Substitutions in a nanobody directed at S-adenosylmethionine tRNA ribosyltransferase

Target, bacterial S-adenosylmethionine tRNA ribosyltransferase: MADPTPERIAEVLRARLARGTSACPSEIARALRPRGWRPLMDPVREVAARLAERGELEVTQRGEPVDPARARGPVRYRRAKPGGGPPG

Starting nanobody, numbered sequentially from its first residue: QVQLQESGGGLVQPGGSLRLSCAASGRTVGNSPMSWFRQAPGKEREFVAVAFGRSGITFYADSVQGRFTVSRDDAKNTVYLQMNSLKPEDTAVYYCAIENLSSPKAFTYYWGQGTQVTVSA

In silico complex, binder last:
């Protein structure tokens, strides 16, 4: 039984955010490994920060977008808003 | 285009140690995660370790936890894998991997050519 890779973490993040409004790091970690999820918290945060740098998601605190490199304390992730894209 | 060159493999006795290096060229490693994978004959390539760039967080497969240490020297554009307490089960080709920033999917990798590690009595 292998540990999750960064690629696997990104897959779980994308899938979760595509289906919901937002998620916190613990929700992602638990989806990856329901027992023993706490050590996955920092890997999840790092993968989420990379996805945010690529524009795939937003890191928020109290509903407001924040810079993942500067965020302190609890965060939530949500799918990035389409910027400048075609009207729906 | 990035190129990765692994080195440091070889033949070692059980209980011995090796240090693998992977030098990247063609781009800086930046904050990209740098990973090690391995492939034993007849088996699928498996994850070994990752060093996240910004935080310095490392993460390991259970089979190597406590025996292997991944590290990076971003100034030298290089990632290392210190392998201690080697076992015959660690025999494999070891691959360095770095995120392919041109891919639309994050954590898609460029791979090195690999370096052979053989642990035998």
């Amino acid at each position: 039984m292998a540990d999750p890779t960064p690629e696997r973490i990104a897959e779980v993040l994308r899938a979760r955010l595509a289906r919901g409004t937002s998620a916190c790091p613990s929700e992602i970690a638990r989806a990856l490994r329901p027992r023993g999820w706490r050590p996955l918290m920092d890997p999840v945060r790092e993968v989420a920060a990379r996805l945010a740098e690529r524009g795939e998601l937003e890191v928020t605190q109290r509903g407001e977008p924040v810079d993942p490199a500067r965020a302190r304390g609890p965060v939530r992730y949500r799918r990035a808003k389409p910027g400048g894209g075609p009207p729906g | 285009q990035v190129q990765l060159q692994e080195s440091g493999g070889g033949l070692v006795q059980p209980g011995g140690s090796l240090r693998l290096s992977c030098a990247a060229s063609g781009r800086t490693v930046g904050n990209s995660p740098m990973s090690w994978f391995r492939q034993a004959p007849g088996k699928e390539r498996e994850f070994v370790a990752v060093a996240f760039g910004r935080s310095g967080i490392t993460f390991y497969a259970d089979s190597v936890q406590g025996r292997f240490t991944v590290s990076r020297d971003d100034a030298k554009n290089t990632v290392y894998l210190q392998m201690n307490s080697l076992k015959p089960e660690d025999t494999a080709v070891y691959y360095c991997a770095i995120e392919n920033l041109s891919s639309p999917k994050a954590f898609t990798y460029y791979w090195g050519q690999g370096t052979q590690v053989t642990v035998s009595a």

The structures and the outcomes below are both a prediction model's view of the interface; none of it was measured in a laboratory.

Mutant 1. The first swap, I57->D, was made in the starting nanobody, which served as the working design. I57 lies in CDR2, where its greasy side chain packed against D42 of the target. The swap was predicted to leave the binder's hold on the target much looser than that of the working design, which therefore stayed unchanged. The model did not settle on a trustworthy placement for the mutant, so no contacts can be assigned to D57. The likely reason is charge: a second carboxylate was introduced beside the acidic D42, in place of a neutral side chain.

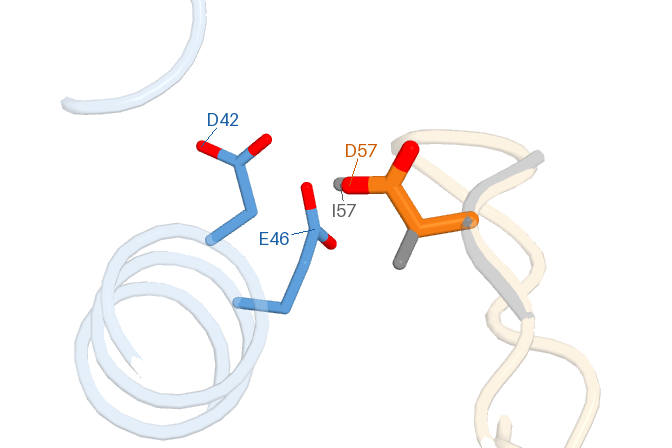
Close-up of the I57->D swap laid onto the earlier design's pose, with the old side chain in gray, the new one in orange and target residues D42 and E46 in blue. In every panel, a dashed line is a polar contact in that particular model; a bond that most other predictions lack is treated as absent in the text.

Mutant 2. F107->V shortened a side chain in CDR3. In the working design, the F107 ring was in contact with P6, E7, A10, V47 and R50 of the target, one of the widest footprints in the interface. With the swap in place, affinity for the target was expected to decrease, and the mutant was set aside. V107 kept only the contact with E7. Nearby, P104 lost its backbone hydrogen bond to target R54 and A106 no longer packed on that residue, while P33 gained packing on R50. Valine was probably too short to stay in touch with P6 as well as E7.

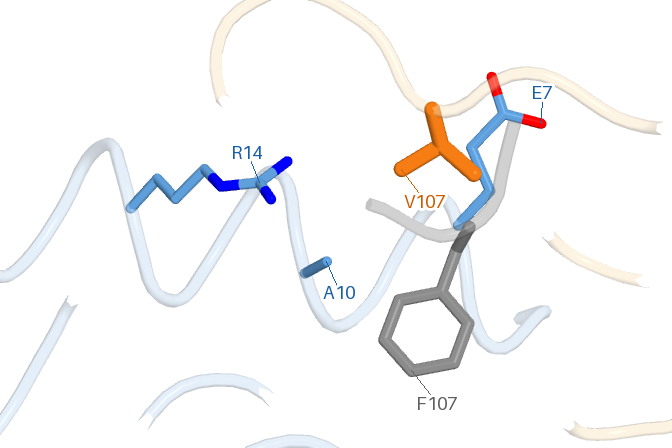
Close-up of F107->V, with the old binder laid onto the new pose and target residues E7, A10 and R14 drawn.

Mutant 3. F59->V replaced another phenylalanine, this one in CDR2. F59 packed on P4, L40 and P43, a largely nonpolar patch of the target. In this binder, the swap was predicted to reduce binding severely, and the working design was kept. The mutant's pose was too uncertain to show what V59 touched. A plausible reading is that valine, smaller and without a ring, could not cover the surface that phenylalanine had covered.

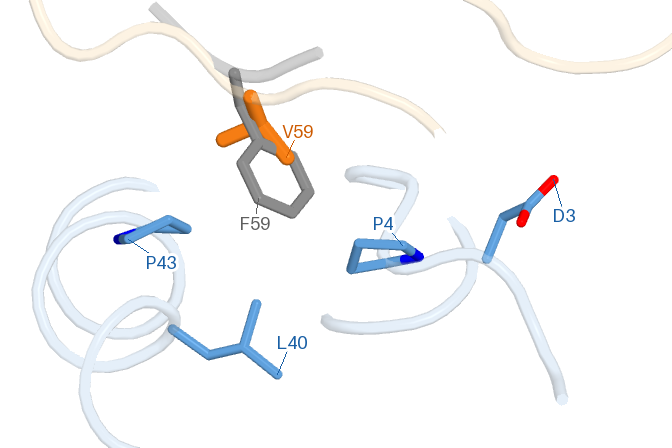
Close-up of the F59->V swap, with target residues D3, P4, L40 and P43 drawn.

Mutant 4. E99->I removed a charge from CDR3. E99 formed a salt bridge with R50, a basic residue on one of the target's helices. Carrying the swap, the binder was predicted to bind worse than the working design, and I99 was not carried forward. No reliable contacts could be read for the new residue. Isoleucine has no charge with which to answer an arginine, so loss of the salt bridge is the simplest explanation.

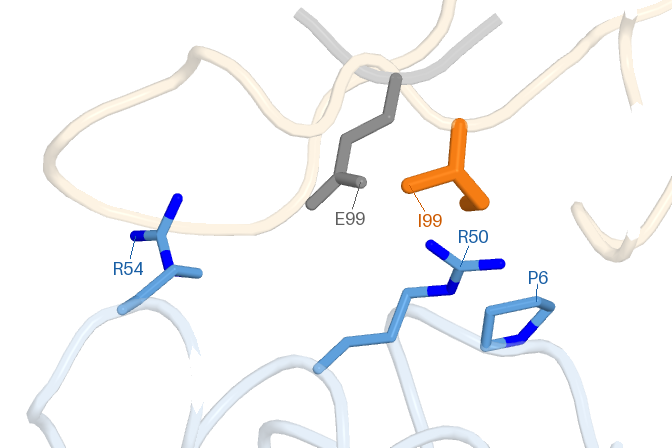
Close-up of the E99->I swap, with target residues P6, R50 and R54 drawn.

Mutant 5. S55->G trimmed a CDR2 side chain down to a hydrogen. S55 had both hydrogen-bonded to and packed on E46 of the target. Carrying the swap, the binder was probably weaker than the working design, according to the model, and the serine was retained. The placement of G55 was not dependable enough to list contacts. Glycine lacks the hydroxyl group that serine can offer to an acidic neighbor, which may account for at least part of the loss.

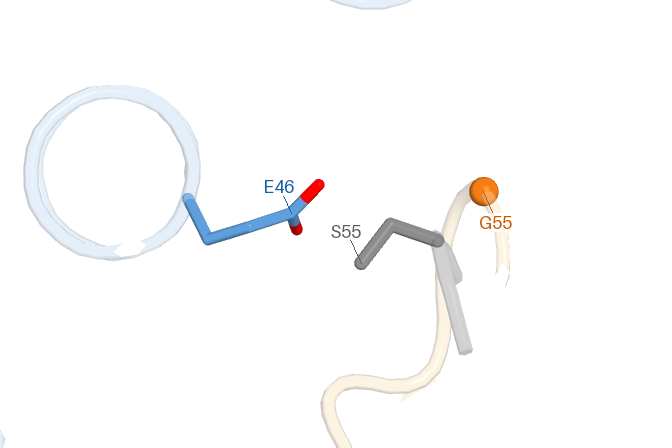
Close-up of the S55->G swap, with target residue E46 drawn.

Mutant 6. S55->D/I57->L changed two CDR2 positions at once. S55 again met E46 through a hydrogen bond and packing, and I57 packed on D42. Predicted affinity for the double mutant went down steeply, and neither swap was kept. The model gave no firm position for either new side chain. An aspartate at 55 would place negative charge near E46, which is a likely source of trouble. The two swaps were not separated here, however, so the effect of leucine at 57 remains unknown.

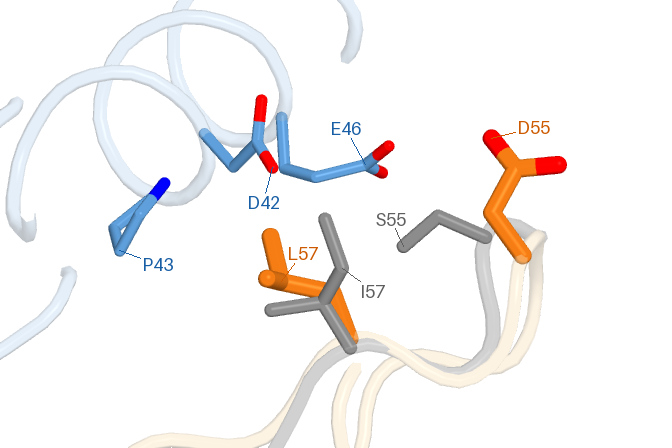
Close-up of S55->D/I57->L laid onto the earlier design's pose, with target residues D42, P43 and E46 drawn.

Mutant 7. N31->T exchanged one polar CDR1 residue for another. N31 sat at the margin of the interface, with only slight contact with target R50. The swap was predicted to leave the binder's hold on the target tighter than before, and T31 became part of the working design. T31 formed a hydrogen bond to R50. In CDR3, K105 now packed on R14, and the backbone of A106 hydrogen-bonded to R14 and E56. In exchange, P104 lost its backbone hydrogen bond to target R54, and F107 lost its contact with A10. The new polar contact with R50 probably helped, though the rearranged CDR3 may have contributed as well.

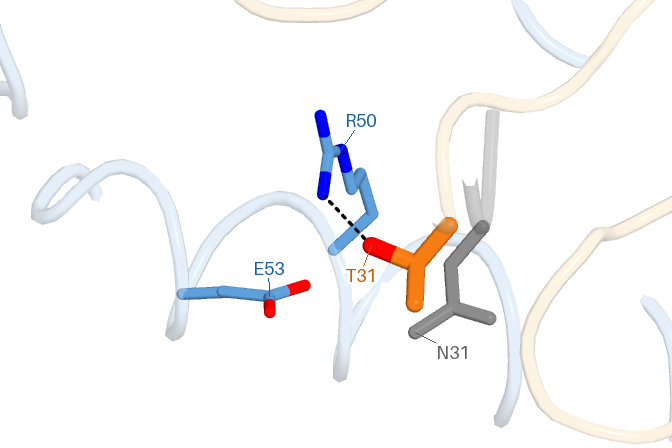
Close-up of the N31->T swap, with target residues R50 and E53 drawn.

Mutant 8. A106->Y put a large aromatic residue into CDR3 of the T31 design. A106 was small and closely engaged: its backbone hydrogen-bonded to R14 and E56, and its methyl group packed on target R54. With tyrosine there, affinity for the target was expected to decrease sharply, so alanine stayed. No credible set of contacts emerged for Y106. The probable cause is bulk, since a side chain of this size would be hard to fit where alanine already lay against the target.

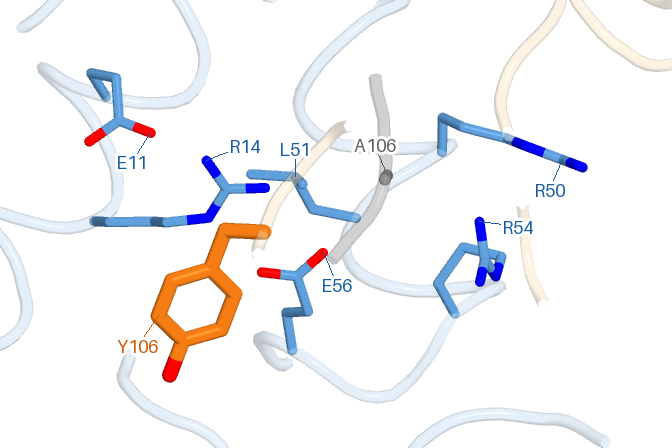
Close-up of the A106->Y swap laid onto the earlier design's pose, with target residues E11, R14, R50, L51, R54 and E56 drawn.

Mutant 9. F52->P altered the middle of CDR2. In the working design, the F52 ring packed on E46 and V47 of the target. In this binder, the swap was predicted to reduce binding by a wide margin, and F52 was kept. The pose was too poorly defined to say where P52 went. Proline is smaller than phenylalanine and has no aromatic ring, so lost coverage is a reasonable inference; its rigid backbone may also have disturbed the loop.

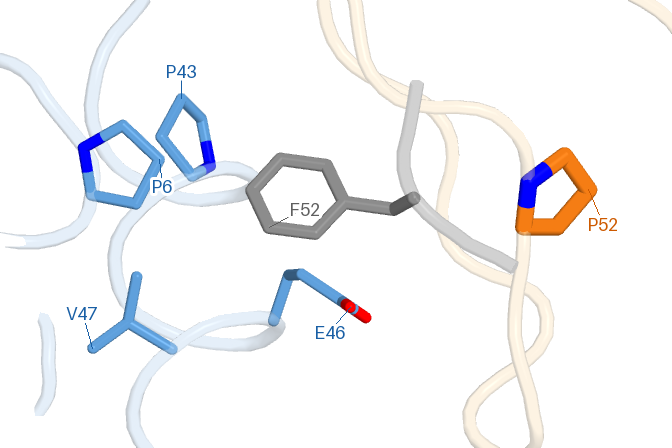
Close-up of the F52->P swap, with target residues P6, P43, E46 and V47 drawn.

Mutant 10. A106->S returned to the CDR3 position whose backbone bonded to R14 and E56 and whose side chain packed on target R54. This time the change added only a hydroxyl group. Carrying the swap, the binder was predicted to bind about as well as the working design, and with no clear gain, alanine was retained. S106 kept hydrogen bonds to R14 and E56 and its packing on R54, while F107 regained contact with A10. Serine is nearly as small as alanine, which probably explains why it was accommodated.

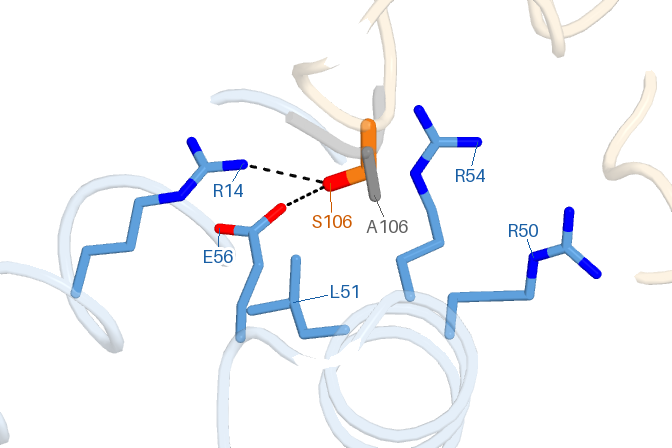
Close-up of the A106->S swap, with target residues R14, R50, L51, R54 and E56 drawn.

Mutant 11. P33->L/L101->F paired a CDR1 swap with one in CDR3. P33 packed on target R50, whereas L101 had only marginal contact with R50 and R54. Carrying both swaps, the binder was probably stronger than the working design, by the model's estimate, and both were carried forward. L33 packed on P6 as well as R50. F101 packed on R50, and its backbone hydrogen-bonded to target R54. Elsewhere, the backbone of T31 bonded to R50, the backbone of binder R54 bonded to E46, and F52 touched P6. Against these gains, F47 lost P6, F52 lost V47, and S55 lost a hydrogen bond to E46. Larger nonpolar side chains at both positions probably covered more of the target, but the benefit cannot be divided between them.

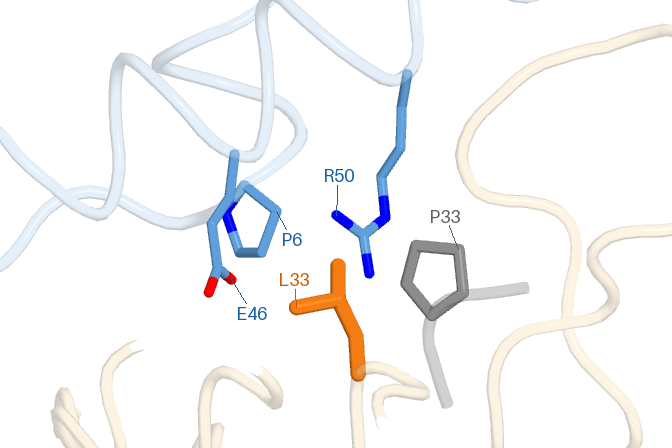
Close-up of the P33->L swap from the double mutant, with target residues P6, E46 and R50 drawn.

Mutant 12. S32->H enlarged a CDR1 residue in the design that now carried T31, L33 and F101. S32 made only slight contact with target R50. Predicted affinity for the mutant stayed about the same, and serine remained in the working design. H32 was just as peripheral as the residue it replaced. S55 gained a hydrogen bond to E46, while L33 lost its packing on R50. The swap probably mattered little because the side chain hardly took part in the interface.

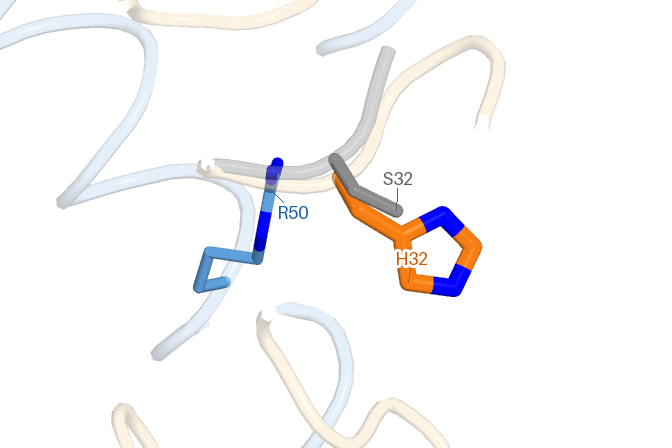
Close-up of the S32->H swap, with target residue R50 drawn.

Mutant 13. S55->Y/S103->R enlarged one residue in CDR2 and another in CDR3. S55 packed on D42 and made a backbone hydrogen bond to E46, while the backbone of S103 bonded to target R54. The pair was predicted to leave the binder's hold on the target far looser than before, and both serines were kept. Neither replacement had a reliable placement. Tyrosine may have been too bulky at 55, and an arginine at 103 would bring positive charge near target R54. Either could have done the damage, and the result does not tell them apart.

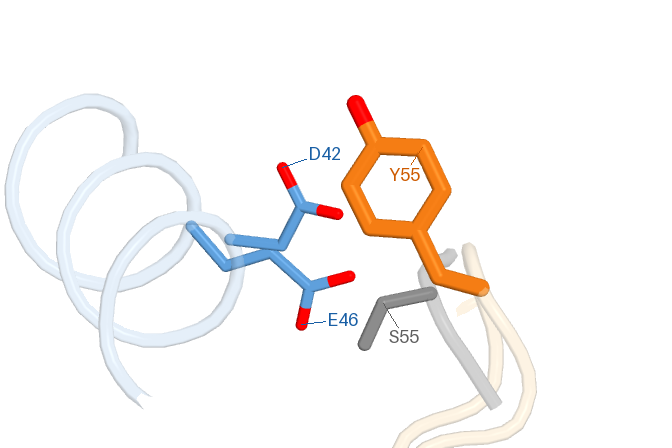
Close-up of the S55->Y swap from the double mutant, laid onto the earlier design's pose, with target residues D42 and E46 drawn.

Mutant 14. R54->S/E99->D shortened two charged binder residues. Binder R54, in CDR2, packed on E46 and bonded to it through its backbone. E99, in CDR3, packed on target R50 and formed a salt bridge with it. With both swaps made, affinity for the target was expected to decrease, and the mutant was dropped. S54 kept the backbone bond to E46 but not the packing. D99 formed its salt bridge with target R54 instead of R50. New hydrogen bonds also appeared, from T31 to R50 and from the backbones of G53 and N100 to E46 and target R54, respectively. These evidently did not compensate. The loss may reflect the missing positive charge opposite E46, the shorter acid facing R50, or both.

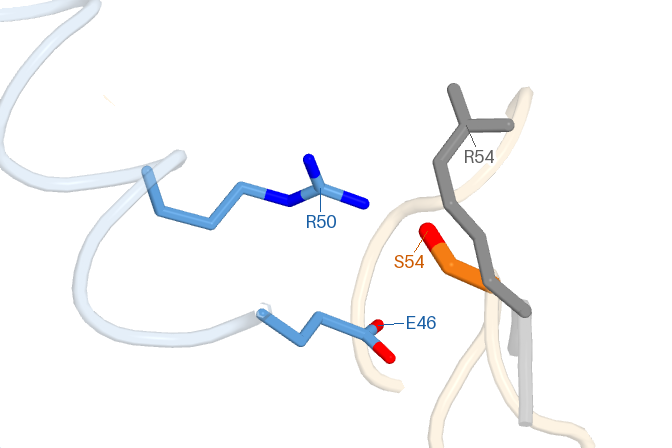
Close-up of the R54->S swap from the double mutant, with target residues E46 and R50 drawn.

Mutant 15. F52->N placed a small polar side chain at the CDR2 position that now packed on P6, P43 and E46 of the target. In this binder, the swap was predicted to reduce binding drastically, and phenylalanine was retained. No dependable contacts could be given for N52. Asparagine is both smaller and more polar than phenylalanine, and so probably a poor match for a site lined by two prolines.

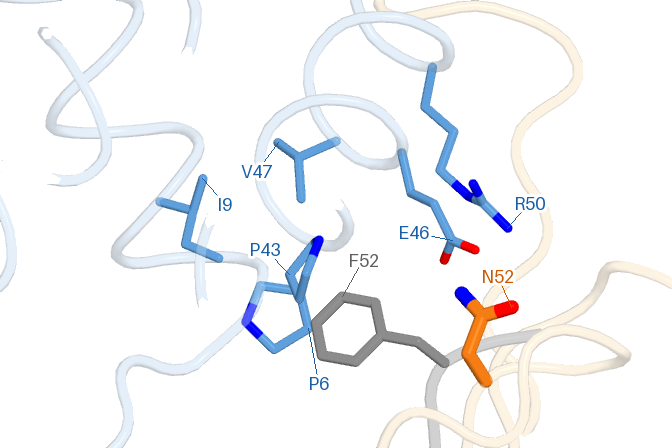
Close-up of the F52->N swap laid onto the earlier design's pose, with target residues P6, I9, P43, E46, V47 and R50 drawn.

Mutant 16. G53->L added a branched nonpolar side chain to CDR2. G53 had been only in glancing contact with E46. Carrying the swap, the binder was predicted to bind worse than the working design, and glycine was kept. L53 itself found no lasting contact with the target. Binder R54 lost both its backbone bond to E46 and its packing there, and F52 lost P6. F47 gained D3, F52 gained V47, and S55 gained a hydrogen bond to E46. The added bulk probably displaced neighboring residues without earning a contact of its own.

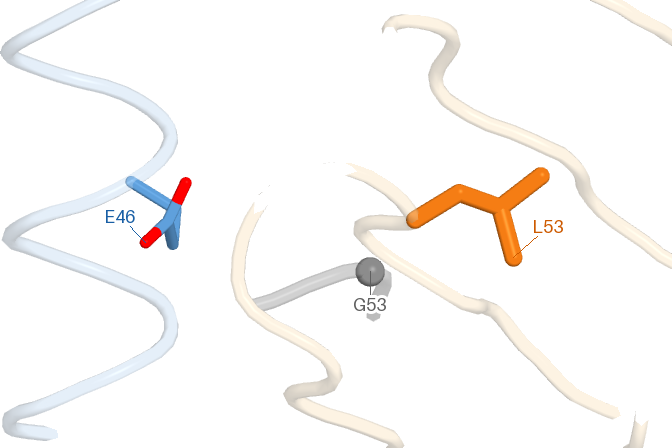
Close-up of the G53->L swap, with target residue E46 drawn.

Mutant 17. F107->L revisited the CDR3 position where phenylalanine spanned P6, E7, A10, V47 and R50 of the target. Carrying the swap, the binder was probably stronger than the working design, in the model's view, and L107 was carried forward. L107 packed on P6 and E7 only, and S55 gained a hydrogen bond to E46. Leucine is long enough to hold both P6 and E7, whereas valine had kept only E7. Even so, the contact list shrank, so contacts alone do not explain why leucine surpassed phenylalanine.

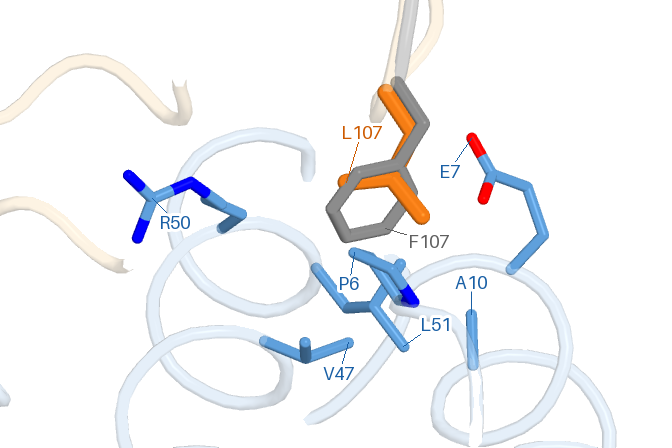
Close-up of the F107->L swap, with target residues P6, E7, A10, V47, R50 and L51 drawn.

Mutant 18. I57->D was tried again, now in the design carrying T31, L33, F101 and L107. In this setting, I57 packed on P43 of the target. Predicted affinity for the mutant went down heavily, and isoleucine stayed. The binder shifted on the target, leaving D57 close to E11, another acidic residue. S55 lost its packing on D42 and its hydrogen bond to E46. As before, a negative charge on an acidic part of the target is the probable reason.

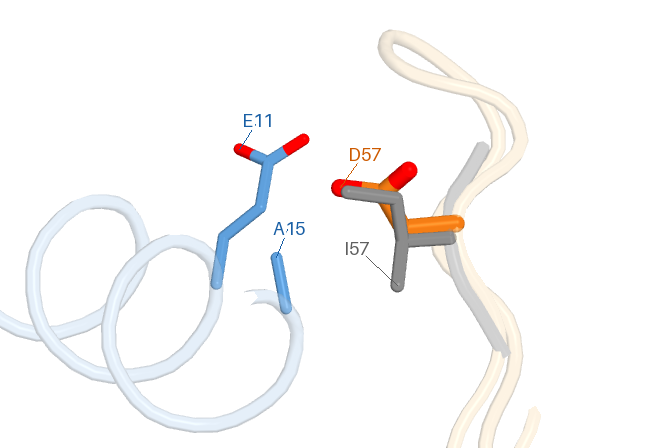
Close-up of I57->D, with the old binder laid onto the new pose and target residues E11 and A15 drawn.

Mutant 19. S32->H was likewise repeated in the L107 design, where S32 still had only slight contact with target R50. The swap was predicted to leave the binder's hold on the target much as it was, and serine was kept. H32 remained at the edge, close to R50 but scarcely engaged with it. A side chain so little involved in the interface probably had little to gain or lose.

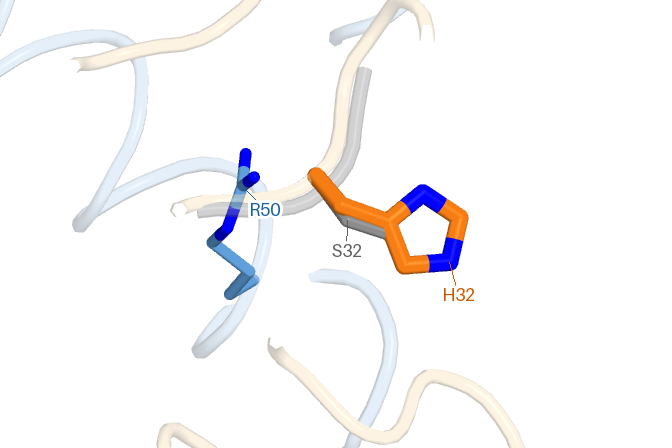
Close-up of the S32->H swap in the later design, with target residue R50 drawn.

The best design overall was therefore the one carrying N31->T, P33->L, L101->F and F107->L, with a large predicted improvement over the starting nanobody.

Final nanobody: QVQLQESGGGLVQPGGSLRLSCAASGRTVGTSLMSWFRQAPGKEREFVAVAFGRSGITFYADSVQGRFTVSRDDAKNTVYLQMNSLKPEDTAVYYCAIENFSSPKALTYYWGQGTQVTVSA

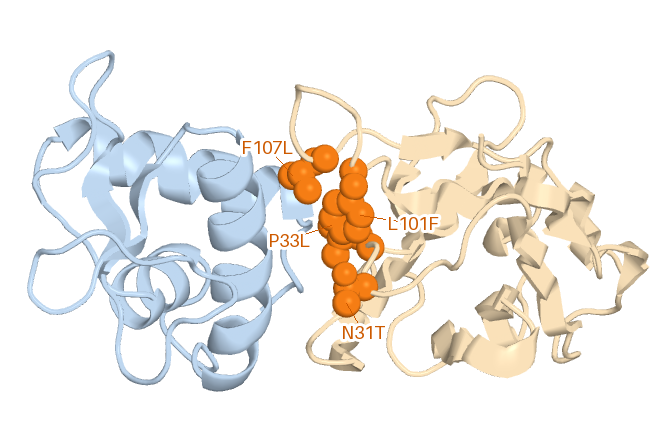
The whole final complex, with the target in pale blue, the binder in pale orange and the side chains that differ from the start shown as orange spheres.

What this target wants from a binder, as far as the predictions show, is a nonpolar core framed by well-placed charge. In CDR2, they favor phenylalanine at 52 and 59, over P6, P43 and the neighboring P4 and L40; smaller replacements at either position were costly. Position 57 calls for a neutral, greasy residue such as isoleucine. Aspartate failed there in two backgrounds, and leucine was never tested alone. Serine suits position 55 beside E46, where glycine was worse; aspartate and tyrosine also fared badly, but only alongside other swaps. Glycine is preferred to leucine at 53.

In CDR3, the predictions favor glutamate at 99, opposite target R50. Isoleucine was worse there, and the case against aspartate is weaker because binder R54 changed with it. Position 107 favors leucine over phenylalanine, and phenylalanine over valine, so neither greatest bulk nor smallest size is the rule. Position 106 needs a small residue: alanine and serine were equivalent, and tyrosine was not tolerated. In CDR1, threonine at 31 is favored near R50, while position 32 accepts serine or histidine. Leucine at 33 and phenylalanine at 101 are favored as a pair, with their separate shares unknown.

The main things to avoid are added acid near D42, E46 or E11, loss of the acid that faces R50, and bulk where the binder's backbone already lies close to the target. Extra contacts are not a sufficient guide, since some weaker mutants gained hydrogen bonds and the favored leucine at 107 touched fewer residues than the phenylalanine it replaced.